Side-chain swaps in a minibinder against a bacterial DUF4399 domain-containing protein

The target was a bacterial DUF4399 domain-containing protein.

Target sequence: MRRLSLAIALTLSAATFATTSVVMAGETPAPDNAKAYFINLKDGDTVSSPVLIRFGLSGMGVAPSGTEAPNTGHHHLLIDAPALEGDALNEAIPVDAGHVHFGKGQTEASVTLTPGKHTLQLVLGDWSHIPHNKPVMSERITITVEPATQAKSP

Starting binder sequence: NIKLFREILRPIFQVNKTEEFRKLKEKYGVDDDIMDEVNEYLVILLMGNEEPNPEYKRMILKFFKSEETFEAFLKEFAELVRREMAKQ

Predicted structure:
């Protein structure tokens, strides 16, 4: 008991150092100035479905999945999904209805979304679909999708 | 395990670049738009530690004529990958 208190104090100091040196997201480097962003959408927009989404990237290049070139990645679109945090930043980005891979290096997509509010976020993945060590992500935005029109025009 | 995931994914991408794999995709009518998902599904199978998510499989199957077609394609694909891994 008597020496455990001293060890706890030292481990707290070491834990502080460990937290500053902890491996962040994946291991693939990204430039400090890399930024993903939505080109044609902003928080609060009202749009029609299918929604055209144009993927912006600065400070890095887009390459297909499986390409191990420095300062490259490919877009992933998060739809109604929570932001990737903790261990999820050091794993392959999920693939499901809320996580869409653009592994051919696509820089835009048209997505069908139900009427109502949806959240969108871009996350860049490395050659293996894992976020870079300094994650390259957009802001998370909310858009409103209008109800589908029922009328046909001649 | 991210290291094992990458060790398996790398030869999968090598196989994806081969003429033999191109012919395999043509044989089964495989849509290139689903290949990232198929590649990752195969990684999970080859890692052997866990079963792929059933929802993930159902999403992939929308791109195949049938589950039998997908499994037949996947068997041949896995064989190509095992051969590629053996070269290392």
């Amino acid at each position: 008991m008597r020496r455990l208190s001293l060890a706890i104090a030292l481990t707290l100091s070491a834990a502080t150092f460990a937290t500053t040196s902890v491996v962040m997201a994946g291991e693939t480097p990204a430039p400090d100035n890399a930024k993903a962003y939505f080109i044609n959408l902003k928080d609060g927009d009202t749009v029609s479905s299918p929604v055209l989404i144009r993927f912006g990237l600065s400070g890095m290049g887009v390459a297909p999945s499986g390409t191990e070139a420095p300062n490259t990645g490919h877009h992933h679109l998060l739809i109604d999904a929570p932001a990737l945090e903790g261990d999820a930043l050091n794993e392959a980005i999920p693939v499901d209805a809320g996580h869409v891979h653009f592994g051919k290096g696509q820089t835009e997509a048209s997505v069908t979304l139900t009427p109502g509010k949806h959240t969108l976020q871009l996350v860049l993945g490395d050659w293996s679909h894992i976020p870079h060590n300094k994650p390259v992500m957009s802001e998370r935005i909310t858009i409103t999708v209008e109800p589908a029109t029922q009328a046909k025009s001649p | 395990n991210i290291k094992l995931f990458r060790e398996i994914l790398r030869p999968i991408f090598q196989v994806n670049k081969t003429e033999e794999f191109r012919k395999l995709k043509e044989k089964y009518g495989v849509d290139d738009d689903i290949m990232d998902e198929v590649n990752e599904y195969l990684v999970i199978l080859l890692m052997g530690n866990e079963e792929p998510n059933p929802e993930y499989k159902r999403m992939i199957l929308k791109f195949f004529k049938s589950e039998e077609t997908f499994e037949a394609f996947l068997k041949e694909f896995a064989e190509l990958v095992r051969r590629e891994m053996a070269k290392q």

All structures were computed rather than measured, so every effect on binding should be read as a prediction.

Round 1 introduced F5T/L9Y/Y56W into the starting design, the initial parent. In binder helix 1, Phe5 had touched target Ala92 and Ser128, and Leu9 target Trp127 and Ser128; Tyr56, in helix 4, had rested against target Val95. The modelled interface deteriorated sharply, and the parent was kept. The variant could not be placed reliably on the target, so its contacts offered no explanation.

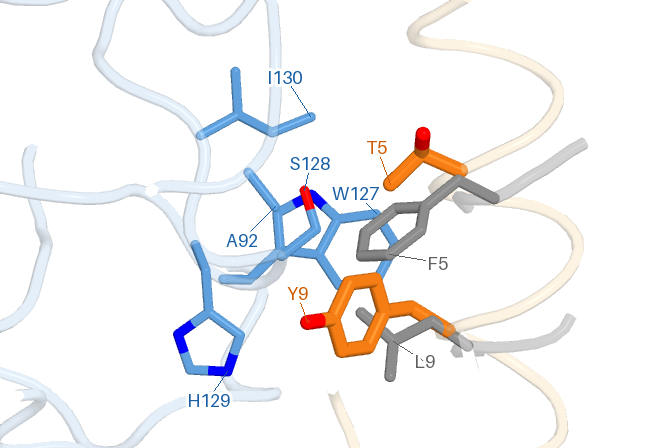
L9Y and F5T near target Ala92, Trp127 and Ser128, with old side chains in gray, new ones in orange and target residues in blue. Dashes in these pictures mark polar contacts in a single prediction; the text follows the consensus of the predictions, so the two can differ.

Round 2 made Y56F/M59I in helix 4, where Tyr56 lay against target Val95 and Met59 only grazed it. The variant scored above the parent and replaced it. Phe56 kept the Val95 contact, Ile59 met target Val95 and Asp96, and binder Glu55 gained a hydrogen bond to the target Ala97 backbone, though it also came against the like-charged Asp96. Better nonpolar coverage of Val95 may have helped.

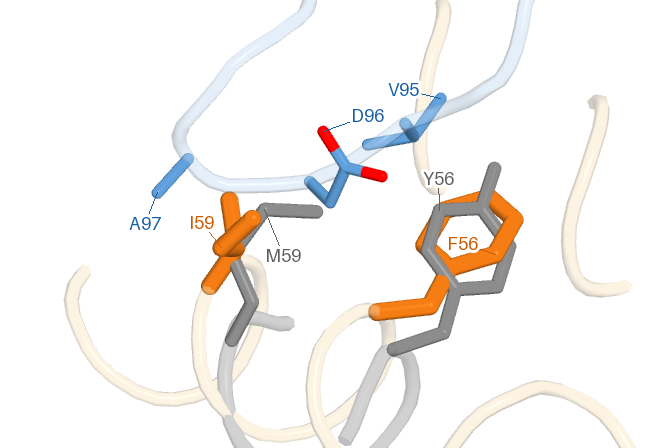
M59I and Y56F beside target Val95, Asp96 and Ala97.

Round 3 tested R6W/F13Q in helix 1. Arg6 had formed salt bridges with target Glu27 and Asp126, touched Trp127 and hydrogen-bonded to Ser128, while Phe13 had contacted target Ser65, Gly66 and Trp127. The pair was predicted to weaken binding greatly. No reliable binding arrangement emerged, perhaps because charge pairing and an aromatic contact were removed together.

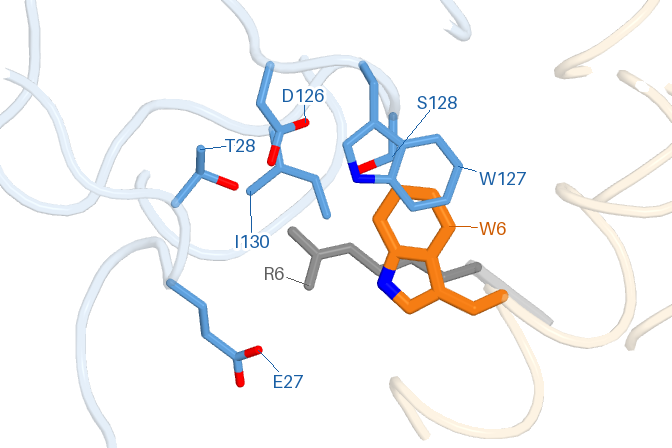
R6W, laid onto the parent's pose, near target Glu27, Asp126, Trp127 and Ser128.

Round 4 combined F13Y/E40I. Phe13 lay against target Ser65, Gly66 and Trp127, and Glu40, in helix 3, brushed target Ala92, Ile93, Val95, His101 and His129. The modelled interface improved, and both swaps were carried forward. The binder shifted, with Tyr13 keeping the ring contacts and adding hydrogen bonds to target Ser65 and His129, and Ile40 settling against His129. The new hydroxyl, the nonpolar contact or both could have been responsible.

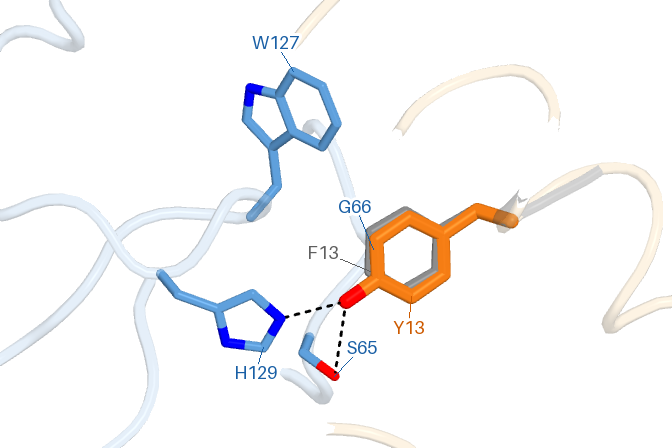
F13Y, with the old binder laid onto the new pose, near target Ser65, Gly66, Trp127 and His129.

In round 5 the swaps were D36E/F56L. Asp36, in helix 3, had hydrogen-bonded to target Ser65 and the Gly103 backbone and touched His129; Phe56 had contacted target Val95. This variant scored below the parent. Glu36 bonded to Ser65 and His129 and Leu56 still reached Val95, but the binder moved and its Ile59 lost Val95. The longer acid or the missing ring may have disturbed the fit.

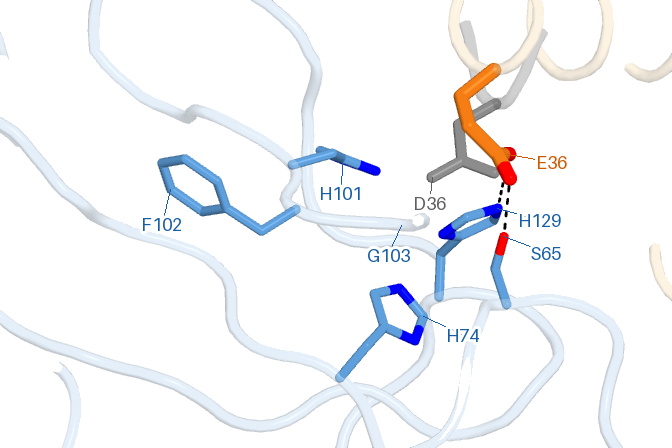
D36E among target Ser65, Gly103 and His129.

Round 6 placed F56D/L61G in helix 4. Phe56 had covered target Val95, whereas Leu61 had no persistent target contact. The result was expected to be a much weaker binder. Asp56 scarcely reached Val95, the pose changed, and binder Glu55 left target Asp96 and Ala97. A carboxylate probably suited this nonpolar spot poorly, and glycine may have destabilized the helix.

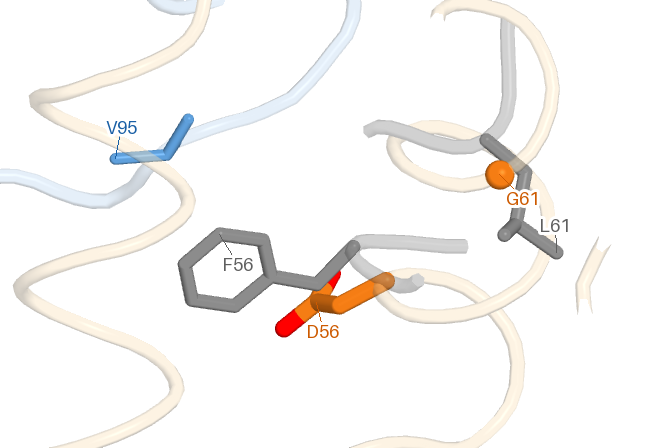
F56D and L61G, shown with target Val95.

Round 7 examined R6T/I40S. In this parent, Arg6 paired with target Asp126, touched Trp127 and hydrogen-bonded to Ser128, while Ile40 leaned on target His129. The modelled interface deteriorated markedly. In an altered pose, Thr6 retained only Trp127 and Ser40 hardly reached His129; binder Asp36 traded its bond to target Gly103 for one to His129. Both small side chains apparently fell short of their predecessors' partners.

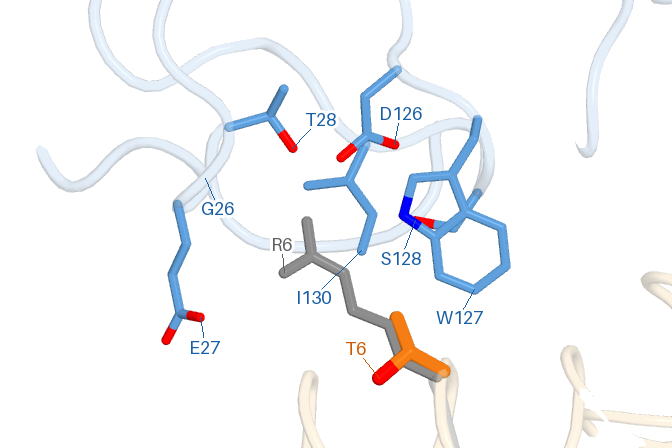
R6T near target Asp126, Trp127 and Ser128.

Round 8 applied R6Y/I40M to the same positions, where Arg6 engaged target Asp126, Trp127 and Ser128 and Ile40 met target His129. These swaps were predicted to weaken binding. The binder shifted, with Met40 still on His129 and Tyr6 against Trp127 and Ser128. Aromatic bulk seemingly did not make up for arginine's salt bridge and hydrogen bond.

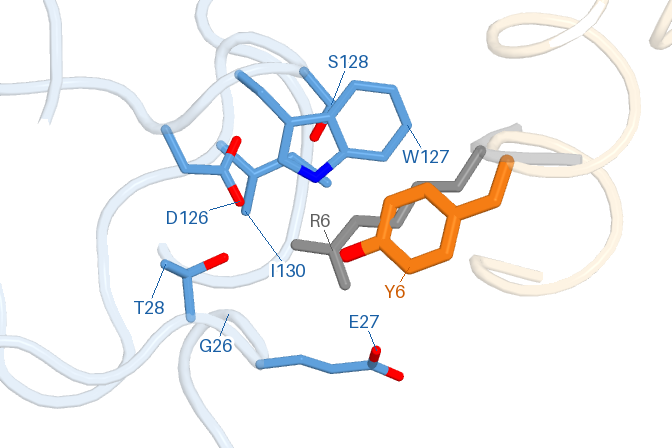
R6Y beside target Asp126, Trp127 and Ser128.

Round 9 brought in F5Y/V43A/N53S. Phe5 had touched target Ala92 and Ser128; Val43 in helix 3 and Asn53 in a binder loop made no lasting target contact. Expected to be a stronger binder, the variant became the parent. Tyr5 kept the old contacts, reached target Ile130 and hydrogen-bonded to the Ser128 backbone, while binder Asp36 exchanged its bond to target Gly103 for one to His129. Ala43 and Ser53 stayed out of steady contact, making the new hydroxyl a plausible contributor, although it was not tested alone.

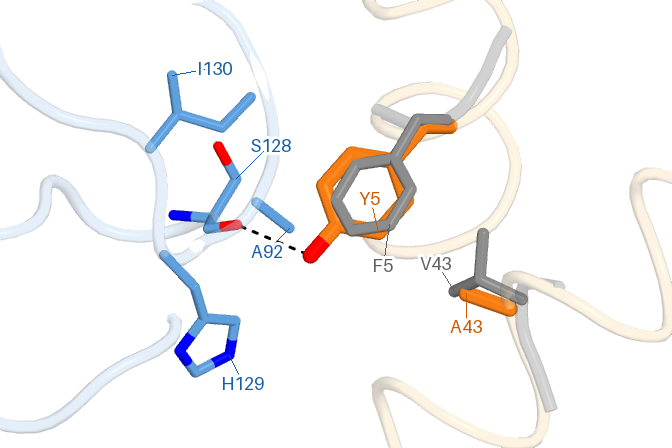
F5Y and V43A, shown with target Ala92, Ser128, His129 and Ile130.

Round 10 tried D36P/E55S. Asp36 had bonded to target Ser65 and His129 and touched Gly103; Glu55, in helix 4, had lain against target Asp96 and bonded to the Ala97 backbone. The design scored below the parent. Pro36 touched target Gly103 and Lys104 without hydrogen bonds, and Ser55 only skimmed Asp96. Binder Glu37 moved from target Val95 to His101, and binder Tyr13 lost its Ser65 bond. The lost hydrogen bonds probably outweighed any relief of repulsion near Asp96.

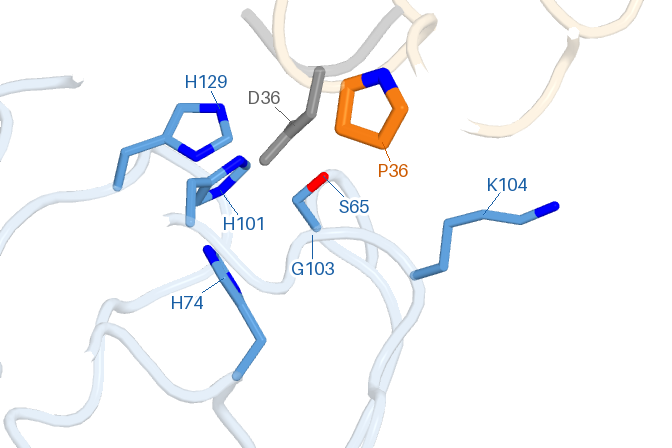
D36P near target Ser65, Gly103, Lys104 and His129.

Round 11 made R6H/F56Y. Arg6 had bridged to target Glu27 and Asp126 besides engaging Trp127 and Ser128, and Phe56 had contacted target Val95. The modelled interface deteriorated. His6 preserved the Trp127 contact and Ser128 hydrogen bond but neither salt bridge, and Tyr56 remained on Val95. Loss of positive charge was a likely cause, though the restored hydroxyl at binder position 56 may also have mattered.

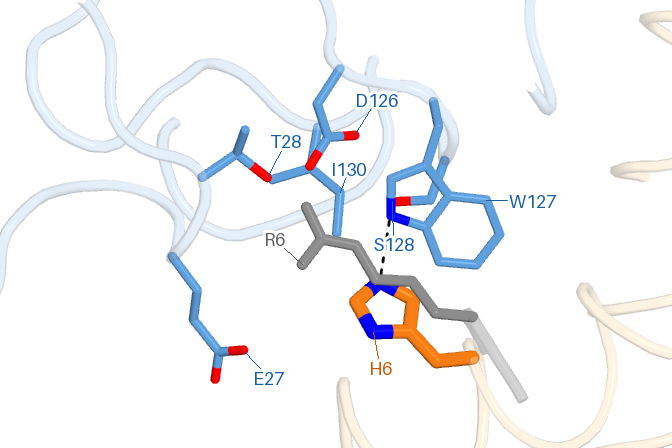
R6H among target Glu27, Asp126, Trp127 and Ser128.

Round 12 paired Y5K/E37W. Tyr5 had contacted target Ala92, Ser128 and Ile130, and Glu37, in helix 3, target Val95. The variant scored far below the parent. Trp37 still touched Val95, but Lys5 found no stable partner; the binder moved, and its Tyr13 lost the bond to target Ser65. Removing the ring at position 5 may have loosened helix 1, and the bulky tryptophan could have added to the displacement.

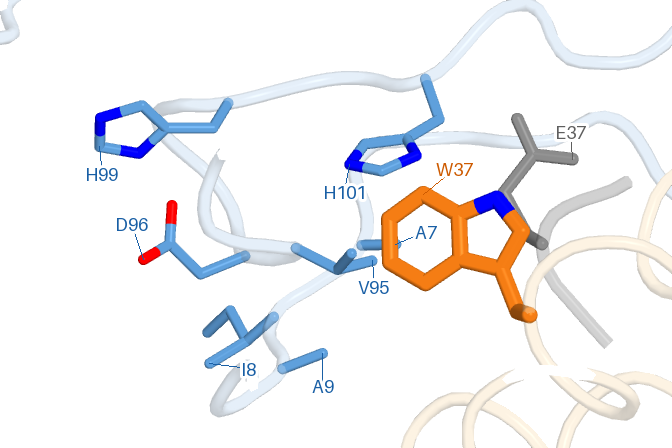
E37W near target Val95, Asp96, His99 and His101.

Round 13 introduced Y13N/E55D. Tyr13 had bonded to target Ser65 and His129 while touching Gly66 and Trp127, and Glu55 had reached target Asp96 and Ala97. Binding was predicted to weaken. Asn13 made only glancing contact with Gly66 and Trp127, and Asp55 had no steady partner, suggesting that both were too short.

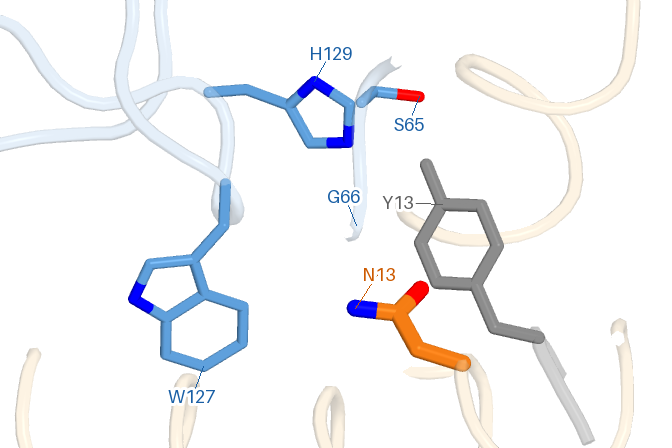
Y13N beside target Ser65, Gly66, Trp127 and His129.

Round 14 tested R6L/Y13L. Arg6 had engaged target Glu27, Asp126, Trp127 and Ser128, and Tyr13 target Ser65, Gly66, Trp127 and His129. The design was expected to be a far weaker binder. The pose changed, and each leucine contacted only Trp127. Nonpolar contact with that ring seemed insufficient without the surrounding polar bonds.

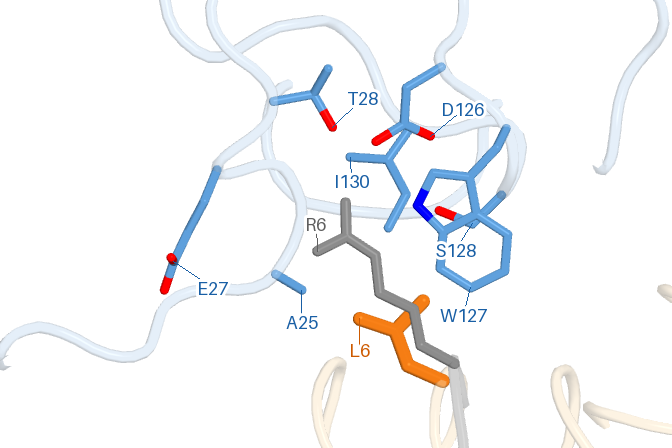
R6L near target Glu27, Asp126, Trp127 and Ser128.

In round 15 the swaps were R10F/I59Q. Arg10, in helix 1, had formed a salt bridge with target Glu68 and lain against Trp127; Ile59 had met target Val95 and Asp96. The modelled interface deteriorated severely. Phe10 kept only Trp127, Gln59 merely brushed target Ala97, and binder Glu55 lost its bond to that residue's backbone. Disrupting two separate patches at once may explain the size of the drop.

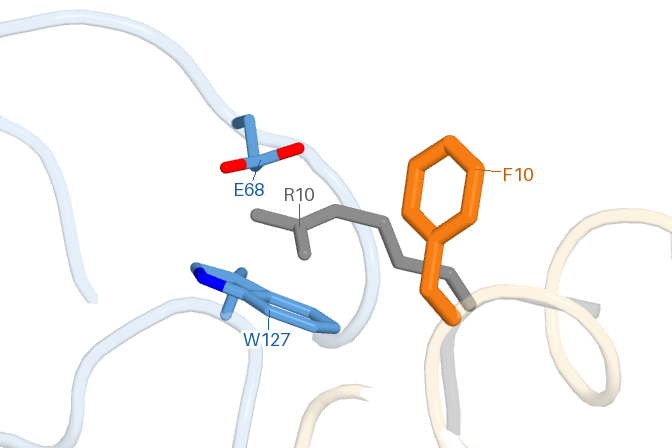
R10F beside target Glu68 and Trp127.

Round 16 combined R6I/L9A in helix 1. Both old residues had contacted target Trp127 and Ser128, with Arg6 also pairing with target Glu27 and Asp126. The variant scored below the parent. Ile6 touched target Trp127 and Ile130, Ala9 kept only Trp127, and binder Tyr13 lost its bond to target Ser65. The missing salt bridges and the smaller side chain at position 9 could both have contributed.

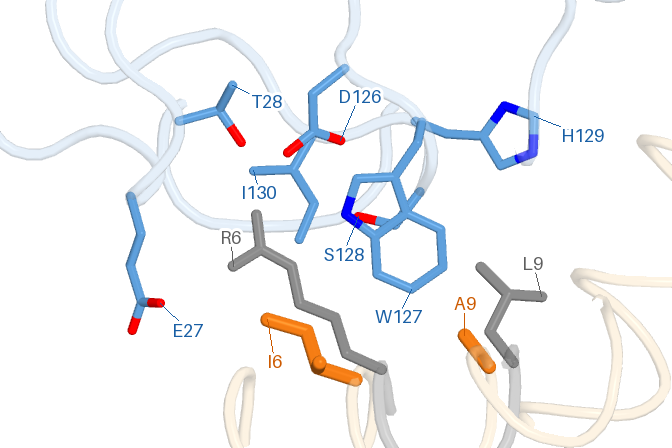
R6I and L9A near target Glu27, Asp126, Trp127, Ser128 and Ile130.

The best design overall came from round 9 and carried F5Y/F13Y/E40I/V43A/N53S/Y56F/M59I. It scored far above the starting design, and its interface was predicted with confidence.

Final binder sequence: NIKLYREILRPIYQVNKTEEFRKLKEKYGVDDDIMDEVNIYLAILLMGNEEPSPEFKRIILKFFKSEETFEAFLKEFAELVRREMAKQ

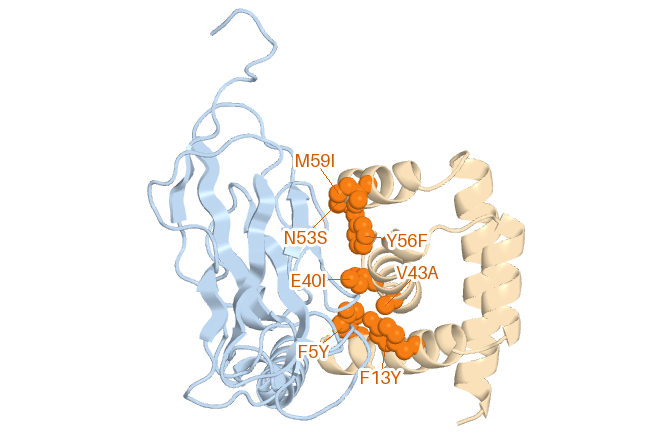
The whole final complex, with the target in pale blue, the binder in pale orange and side chains that differ from the start as orange spheres.

The predictions favored a binder whose helix 1 surrounded target Trp127 and Ser128 while satisfying nearby polar groups. That meant arginine at binder positions 6 and 10, facing target Glu27, Asp126 and Glu68, leucine at 9, and tyrosine at 5 and 13, where a ring and a hydroxyl both found partners. In helix 3 they favored Asp36, bonding to target Ser65 and His129, and Ile40 against His129; binder Asp33 paired with target Lys104 but was never varied. In helix 4 they favored nonpolar Phe56 and Ile59 over target Val95, with Glu55 long enough to reach the target Ala97 backbone.

The predictions disfavored designs that replaced either arginine, removed the rings at 5 or 13, put glutamate or proline at 36, shortened the side chain at 55, or set polar groups at 56 or 59 against target Val95. Because swaps always came in groups, these single-position preferences remained inferences.